# A minibinder for procollagen-proline 4-dioxygenase, mutation by mutation

Target sequence: MATKVRVFLYRGFLSEEECDHLISLRKETTEVYSVDADGKTQLDPVVAGIEEKVSAWTFLPGENGGSIKVRSYTSEKSGKKLDYFGEEPSSVLHESLLATVVLYLSNTTQGGELLFPNSEMKPKNSCLEGGNILRPVKGNAILFFTRLLNASLDGKSTHLRCPVVKGELLVATKLIYAKKQARIEESGECSDEDENCGRWAKLGECKKNPVYMIGSPDYYGTCRKSCNAC

Starting binder sequence: MEEKKRSLRFLLKAMIYFINEHPDEKYKEVKEKIEELEKEAKKAKSEETLDEIIKKLREVLEEADKDAPYDEVLDHFVFNLQMHLFATQ

Folding the sequences together gives this model.
């Protein structure tokens, strides 16, 4: 089953109280903030409980992940949709990225859907066409992996966030990384992850499928070296 | 050595917890096998024993997944076992 889904949905993962608690930690002047040691994670039982639920659901240790980051999106123009959730650090450690957890803290009136354009028989690159999209629902969580069982990058995990048209999308994200030991000897930022990268680059895939080939802030590109993107 | 044991025991306990949150008679046998493996992991004194337990766990999950190919819980377990190993090994 080469097309088996690597996206897991957990309905009602967070209670409304847990969602509202994460929102209450938000500072007014920032669109992105971290829930970490400065947010007193070890002293905040609600945040600690959320971290433990994430680890239990994902089977991944909390120490493999960065801090939970909360992001807010309102009324966006349709032309800016290439950067899914603005994941950091987009340019440094993404070669070891293993999983992304998205926690929806609010409902939107319109927009903000998560789209996996490469997960279908015919790729869909438009938020207006519908298809295989996931709508923001307060309390729901999404887990998706960037790796296949053989450790290679999964191009089907390429994703986009649709622009928020009406309302406010509040999400919390947690990035979880593989252990670095197996990958330390590689040139960490500039590598090809598939033996076909050279051939695909010659066929023009770097322009046709830039997120899969080169990457995005929250997706390490499969063929960055062959595409001269590093 | 102790990190590997702790990580494996965490995984086994997380799987047992997840089955308890999604109760169904079809998971009874898989849960019992995972519980037995957790007991073995608790007693383990070598990395070779831990590796054997990991191998047995994979076999248990893959056999169960074959018998229930569209089951979301088992799909989750099979795929995420490997992801756990990438994160901890």

The target is a plant procollagen-proline 4-dioxygenase, from Pentapetalae. Its site combines a helix and loop, including Trp57, Phe59 and Pro61, with strand residues Phe8, Leu98 and Phe145 and nearby Arg6 and Leu149. The 89-residue binder meets this largely hydrophobic surface with helices 1 and 4.

All structures and binding outcomes here come from computation, and none has been measured. Mutated residues belong to the binder, and the partners they touch belong to the target. Each step modifies the current lead, initially the starting design, and is compared with it.

## Step 1: methionine 15 to valine, asparagine 80 to glutamine

Met15 in helix 1 rests on target Phe59, and Asn80 in helix 4 touches Phe59 and Phe145. The variant scores below the starting design and is dropped. It yields no reliable bound structure, so contacts cannot explain the loss.

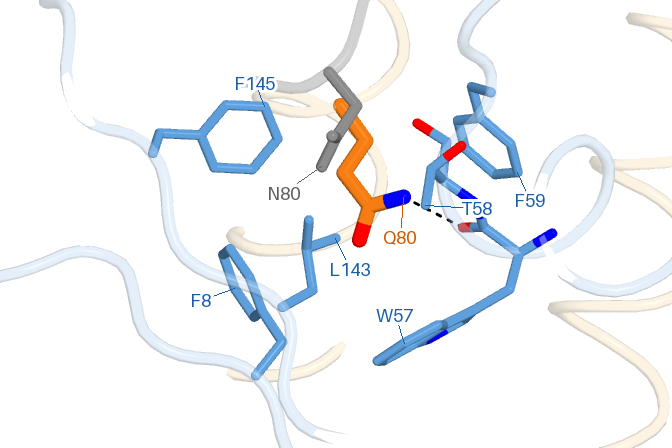
Asparagine 80 to glutamine near target Phe59 and Phe145, with the old side chain gray, the new one orange and target residues blue. Each close-up shows one of several predicted models, with close polar atoms joined by dashes; the text follows the consensus of the predictions, so the two can differ.

## Step 2: glutamate 3 to lysine, phenylalanine 77 to isoleucine, alanine 87 to isoleucine

Glu3 in helix 1 has no stable partner. In helix 4, Phe77 touches target Phe59, and the Ala87 backbone hydrogen-bonds to Asn64. Predicted binding is greatly improved, and all three mutations are kept.

Ile87 reaches Pro61, Asn64 and Ala178, Ile77 stays on Phe59, and Lys3 remains unengaged. Binder Glu21 also gains a hydrogen bond to target Tyr10. Extra hydrophobic bulk at 87 plausibly helps, but the three effects cannot be separated.

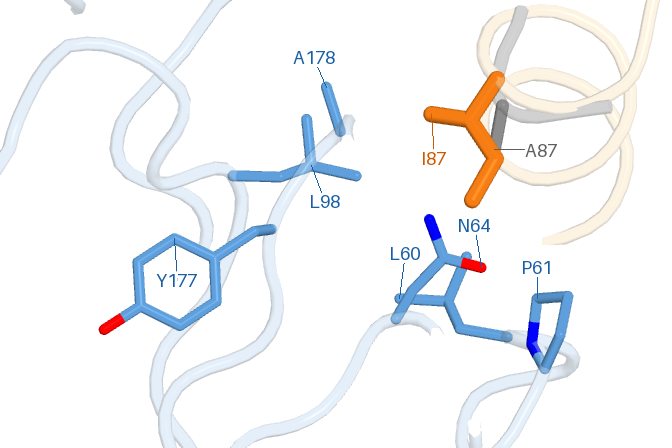
Alanine 87 to isoleucine near target Pro61, Asn64 and Ala178, with the old binder overlaid on the new pose.

## Step 3: threonine 88 to serine

Thr88, at the end of helix 4, grazes target Pro61. The predicted effect is negative, so threonine stays. Serine makes no lasting contact, suggesting that threonine's methyl group offers some useful packing.

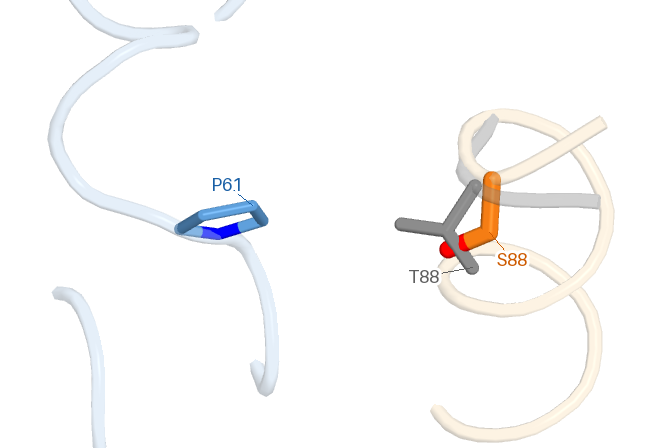
Threonine 88 to serine beside target Pro61.

## Step 4: histidine 76 to valine, phenylalanine 79 to tryptophan

In helix 4, His76 touches target Phe8 and Trp57 and hydrogen-bonds to the Trp57 backbone. Phe79 lies against Arg6, Phe8 and Phe145. The pair scores far below the current lead and is discarded.

Val76 retains only Phe8, whereas Trp79 keeps its partners and adds Leu149. The likelier cause is therefore valine, which is short and has no side-chain group for hydrogen bonding.

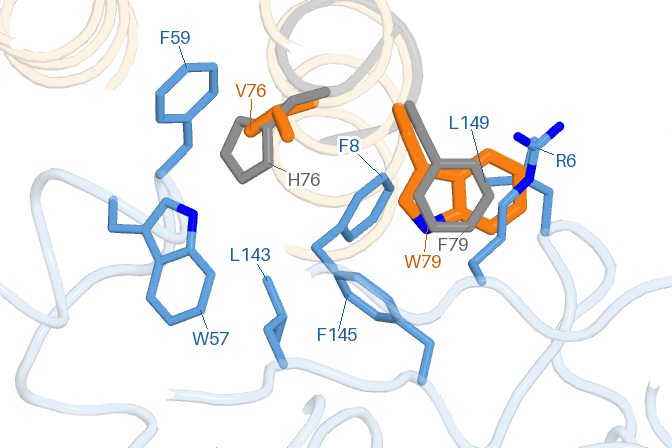
Histidine 76 to valine and phenylalanine 79 to tryptophan near target Phe8, Trp57 and Phe145.

## Step 5: phenylalanine 79 to lysine, glutamine 82 to methionine

Phe79 covers target Arg6, Phe8 and Phe145, while Gln82, a turn along, touches Leu149. Predicted binding is sharply reduced, and neither mutation is kept. The bound arrangement is uncertain, but lysine probably suits these aromatic rings and the positively charged arginine poorly.

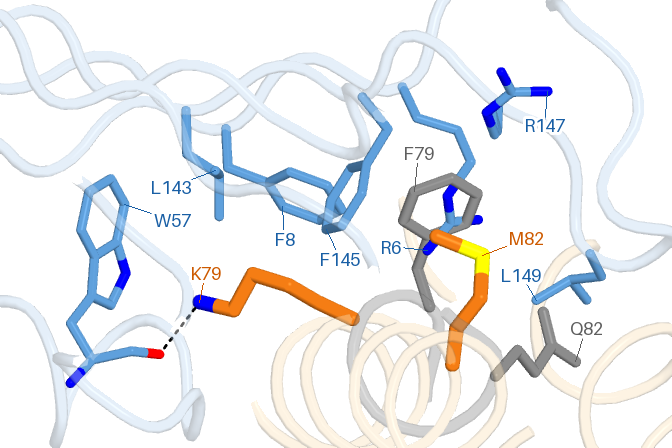
Phenylalanine 79 to lysine and glutamine 82 to methionine near target Arg6, Phe145 and Leu149.

## Step 6: phenylalanine 86 to methionine

Phe86, late in helix 4, contacts target Ala151. The variant is predicted to bind better and becomes the current lead. Met86 touches both Ala151 and Leu149, while binder Met83 gains Leu148 and binder Ile87 gains Leu98. A flexible chain may let this end of the helix settle better than a rigid ring does.

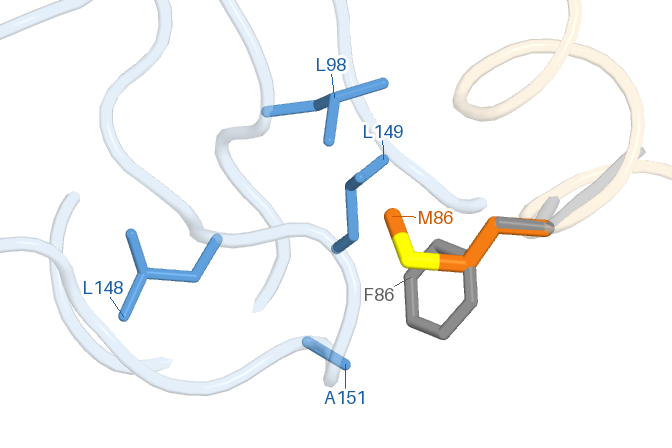
Phenylalanine 86 to methionine beside target Leu149 and Ala151.

## Step 7: phenylalanine 10 to tryptophan, alanine 14 to glycine, aspartate 75 to leucine

In helix 1, Phe10 touches target Ser55, Phe59, Leu60 and Pro61, and Ala14 meets Ala56 and Phe59. Asp75 in helix 4 forms a salt bridge with Arg6. The combination scores below the current lead and is set aside.

Trp10 now lies on Glu52, Ser55 and Ala56, Gly14 keeps only faint contacts, and Leu75 merely brushes Arg6 and Phe8. The lost charge pairing, altered packing or glycine's tendency to loosen helices could each contribute.

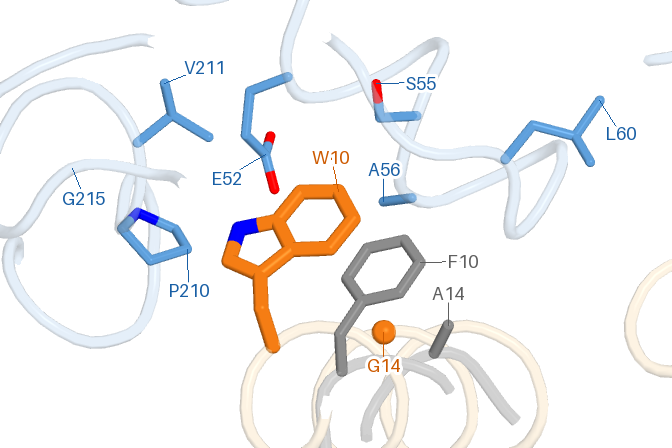
Phenylalanine 10 to tryptophan and alanine 14 to glycine near target Glu52, Ser55 and Ala56.

## Step 8: methionine 15 to tyrosine, histidine 76 to phenylalanine

Met15 leans on target Phe59, while His76 contacts Phe8 and Trp57 and bonds to the latter's backbone. This variant is predicted to bind worse and is not retained.

Phe76 touches Phe8, Trp57 and Phe59 but cannot make the hydrogen bond. Tyr15 only skims Phe59, and binder Phe10 and Phe18 lose contacts. Added aromatic packing apparently fails to offset these losses.

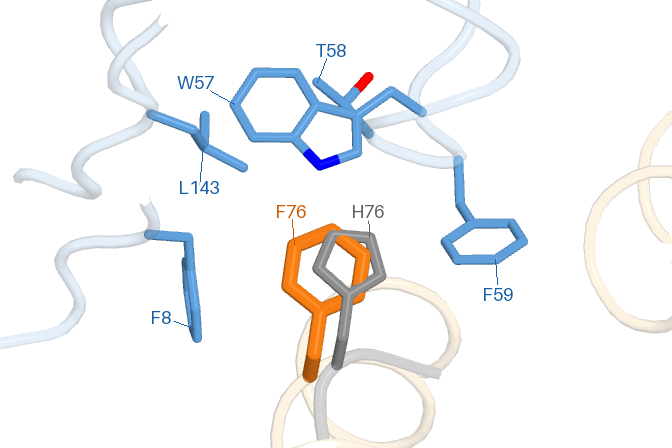
Histidine 76 to phenylalanine among target Phe8, Trp57 and Phe59.

## Step 9: histidine 84 to tryptophan

His84 in helix 4 hydrogen-bonds to the backbone of target Phe59. The predicted effect is strongly negative, so histidine remains. Tryptophan loses that bond and makes only glancing contact with Phe59, Leu60 and Pro61. As a lone mutation, it offers good evidence that this loop prefers a compact polar partner.

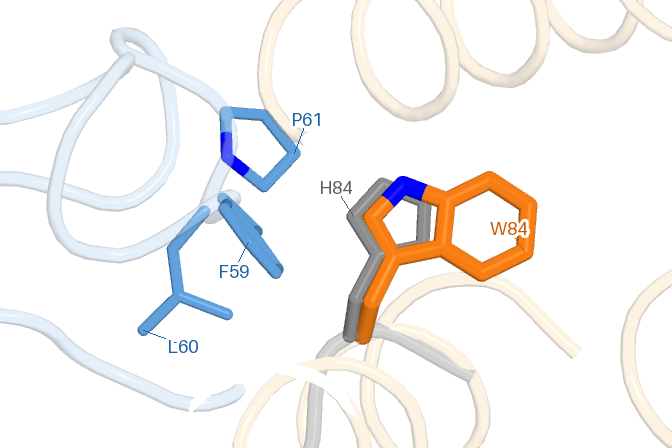
Histidine 84 to tryptophan beside target Phe59, Leu60 and Pro61.

## Step 10: isoleucine 34 to leucine, leucine 81 to alanine

Ile34 in helix 2 has no consistent target contact, and Leu81 in helix 4 just brushes target Phe59. The pair scores above the current lead and replaces it. Contacts at both positions stay as they were, although binder His76 gains Phe59. A subtle repacking of the binder is possible, but the contacts offer little explanation.

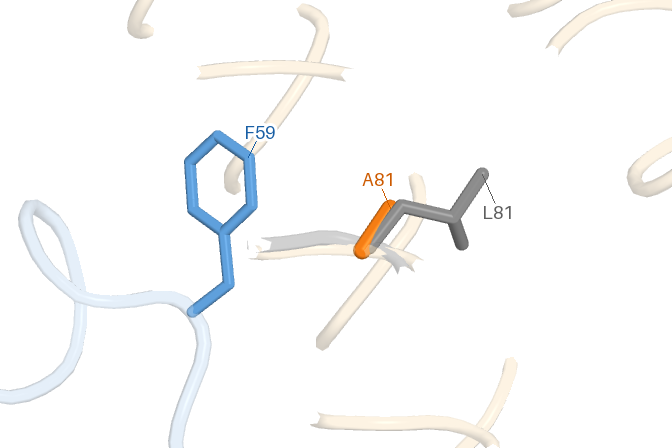
Leucine 81 to alanine near target Phe59.

## Step 11: isoleucine 77 to valine

Ile77 now touches target Phe59 only lightly. Predicted binding is essentially unchanged, and isoleucine stays. Valine rests against Phe59, so either branched hydrophobic residue seems adequate.

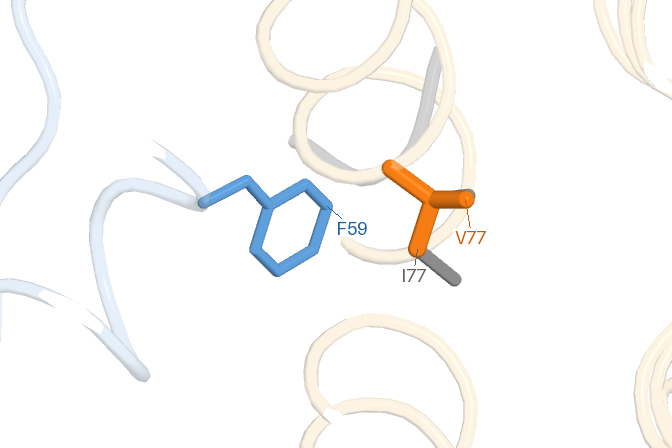
Isoleucine 77 to valine beside target Phe59.

## Step 12: leucine 11 to valine

Leu11 in helix 1 sits against target Phe59. The variant scores about level with the current lead, which stands. Valine preserves the contact, suggesting that leucine's extra reach is unnecessary.

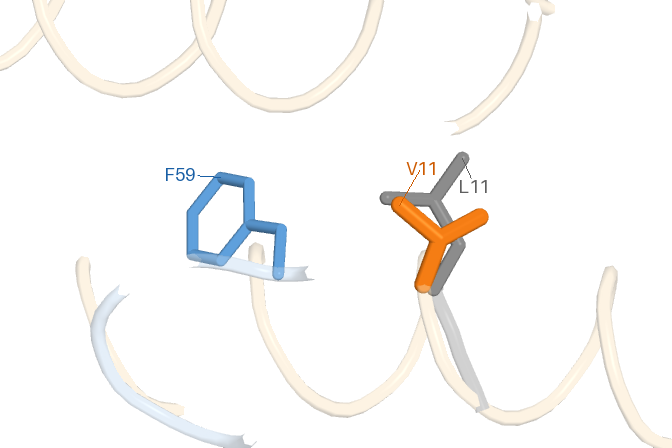
Leucine 11 to valine next to target Phe59.

## Step 13: alanine 14 to proline

Ala14 nestles against target Ala56 and Phe59. The predicted effect is roughly neutral, and alanine is retained. Proline keeps both partners, perhaps because it is compact. It usually disrupts helices, so this tolerance deserves caution.

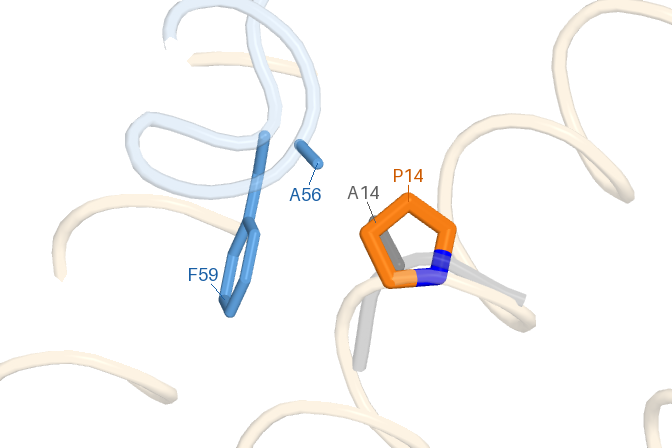
Alanine 14 to proline near target Ala56 and Phe59.

## Step 14: phenylalanine 18 to isoleucine, phenylalanine 79 to valine, histidine 84 to valine

Phe18 in helix 1 touches target Trp57 and Phe59, and Phe79 spans Arg6, Phe8, Phe145 and Leu149. His84 bonds to the Phe59 backbone and meets Pro61. The variant is predicted to bind much worse and is dropped.

Ile18 loses Trp57, Val79 loses Arg6 and Leu149, and Val84 touches Phe59 and Leu60 without the hydrogen bond. That missing bond echoes step 9, though reduced coverage may also matter.

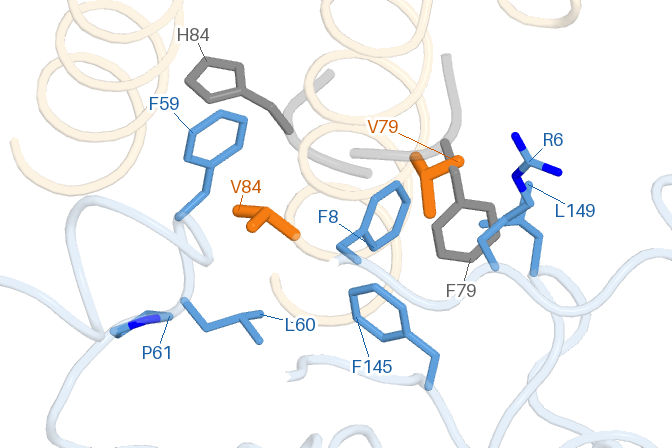
Phenylalanine 79 to valine and histidine 84 to valine near target Phe8, Phe59 and Phe145.

## Step 15: phenylalanine 10 to glycine, phenylalanine 79 to tryptophan

Phe10 contacts target Ser55, Phe59 and Leu60, while Phe79 covers Arg6, Phe8, Phe145 and Leu149. Predicted binding is about the same, so the current lead holds.

Gly10 disengages, while Trp79 keeps its partners and adds Leu148. Either both mutations are mild or they offset each other. Both readings point toward Val76 as the main problem in step 4.

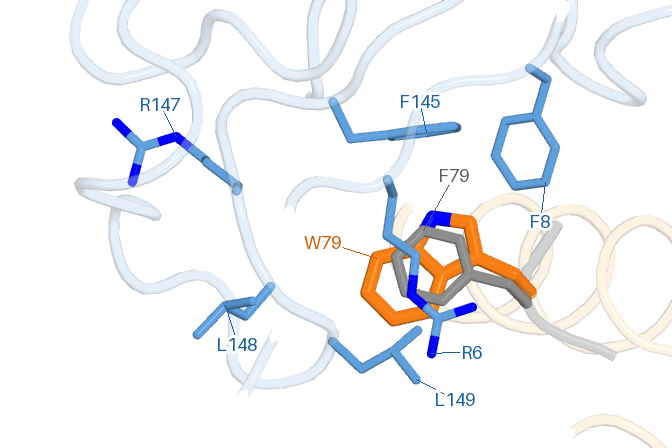
Phenylalanine 79 to tryptophan among target Phe8, Phe145, Leu148 and Leu149.

## Step 16: glutamate 21 to isoleucine, alanine 81 to serine

Glu21 in helix 1 hydrogen-bonds to target Tyr10, and Ala81 grazes Phe59. The pair scores on a par with the current lead and is not adopted. Ile21 lies against Tyr10, possibly replacing the bond with comparable packing, and Ser81 remains peripheral.

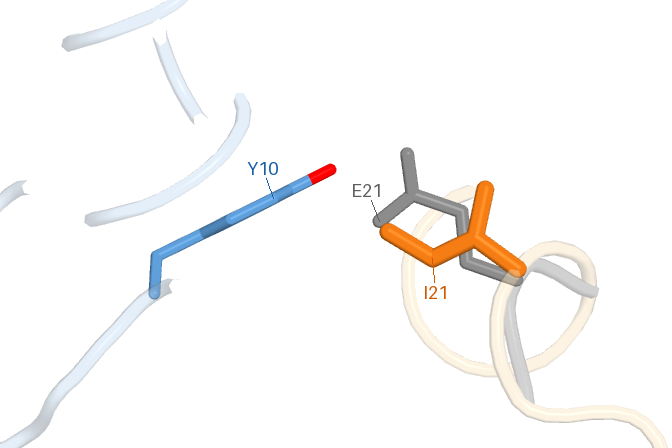
Glutamate 21 to isoleucine beside target Tyr10.

## Step 17: alanine 14 to isoleucine, histidine 76 to phenylalanine, methionine 83 to isoleucine

Ala14 meets target Ala56 and Phe59. His76 touches Phe8, Trp57 and Phe59 and bonds to the Trp57 backbone. Met83 in helix 4 reaches Leu98, Phe145, Leu148 and Leu149. Predicted binding is greatly reduced, and the mutations are discarded.

The binder shifts on the target. Ile14 keeps its partners, Phe76 adds Leu143 but loses the hydrogen bond, and Ile83 trades Leu98 and Leu148 for Leu60. Crowding at 14, the missing bond or shorter reach at 83 could each be responsible.

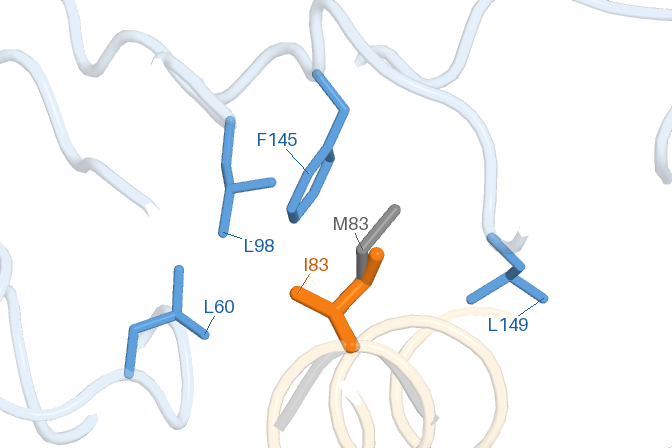
Methionine 83 to isoleucine near target Leu60, Leu98, Phe145 and Leu149, with the old binder overlaid on the new pose.

## The final design

The best design is the lead from step 10, which scores far above the start. It carries Lys3, Leu34, Ile77, Ala81, Met86 and Ile87, and its interface is predicted with confidence.

Final sequence: MEKKKRSLRFLLKAMIYFINEHPDEKYKEVKEKLEELEKEAKKAKSEETLDEIIKKLREVLEEADKDAPYDEVLDHIVFNAQMHLMITQ

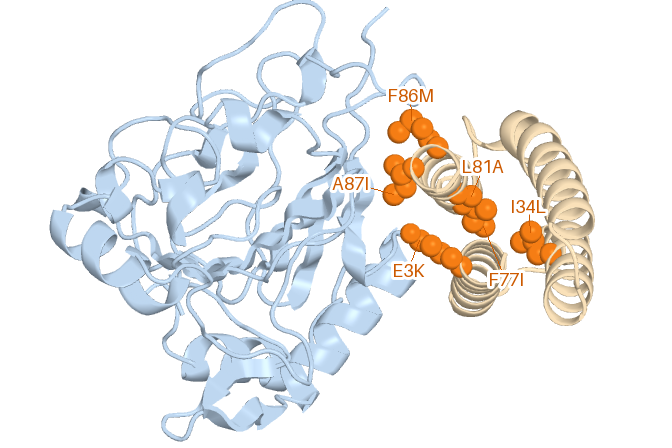
The final complex, with the target pale blue, the binder pale orange and side chains that differ from the start as orange spheres.

## What this target wants from a binder

The predictions favor a hydrophobic face on helix 4, anchored by binder His76 and His84 hydrogen-bonding to the target backbone at Trp57 and Phe59. Around these, they favor an aromatic ring at 79, flexible methionines at 83 and 86, isoleucine at 87 and threonine at 88. Of these preferences, only those at 84, 86 and 88 rest on single mutations.

Helix 1 supplies further packing around target Phe59, with binder Met15 and Phe18 worth retaining. Binder positions 11, 21, 77 and 81 appear more forgiving.

The predictions argue against replacing either histidine with a hydrophobic residue, even one that adds packing. More tentatively, they disfavor a charged or small side chain at 79, and glycine or isoleucine at 14.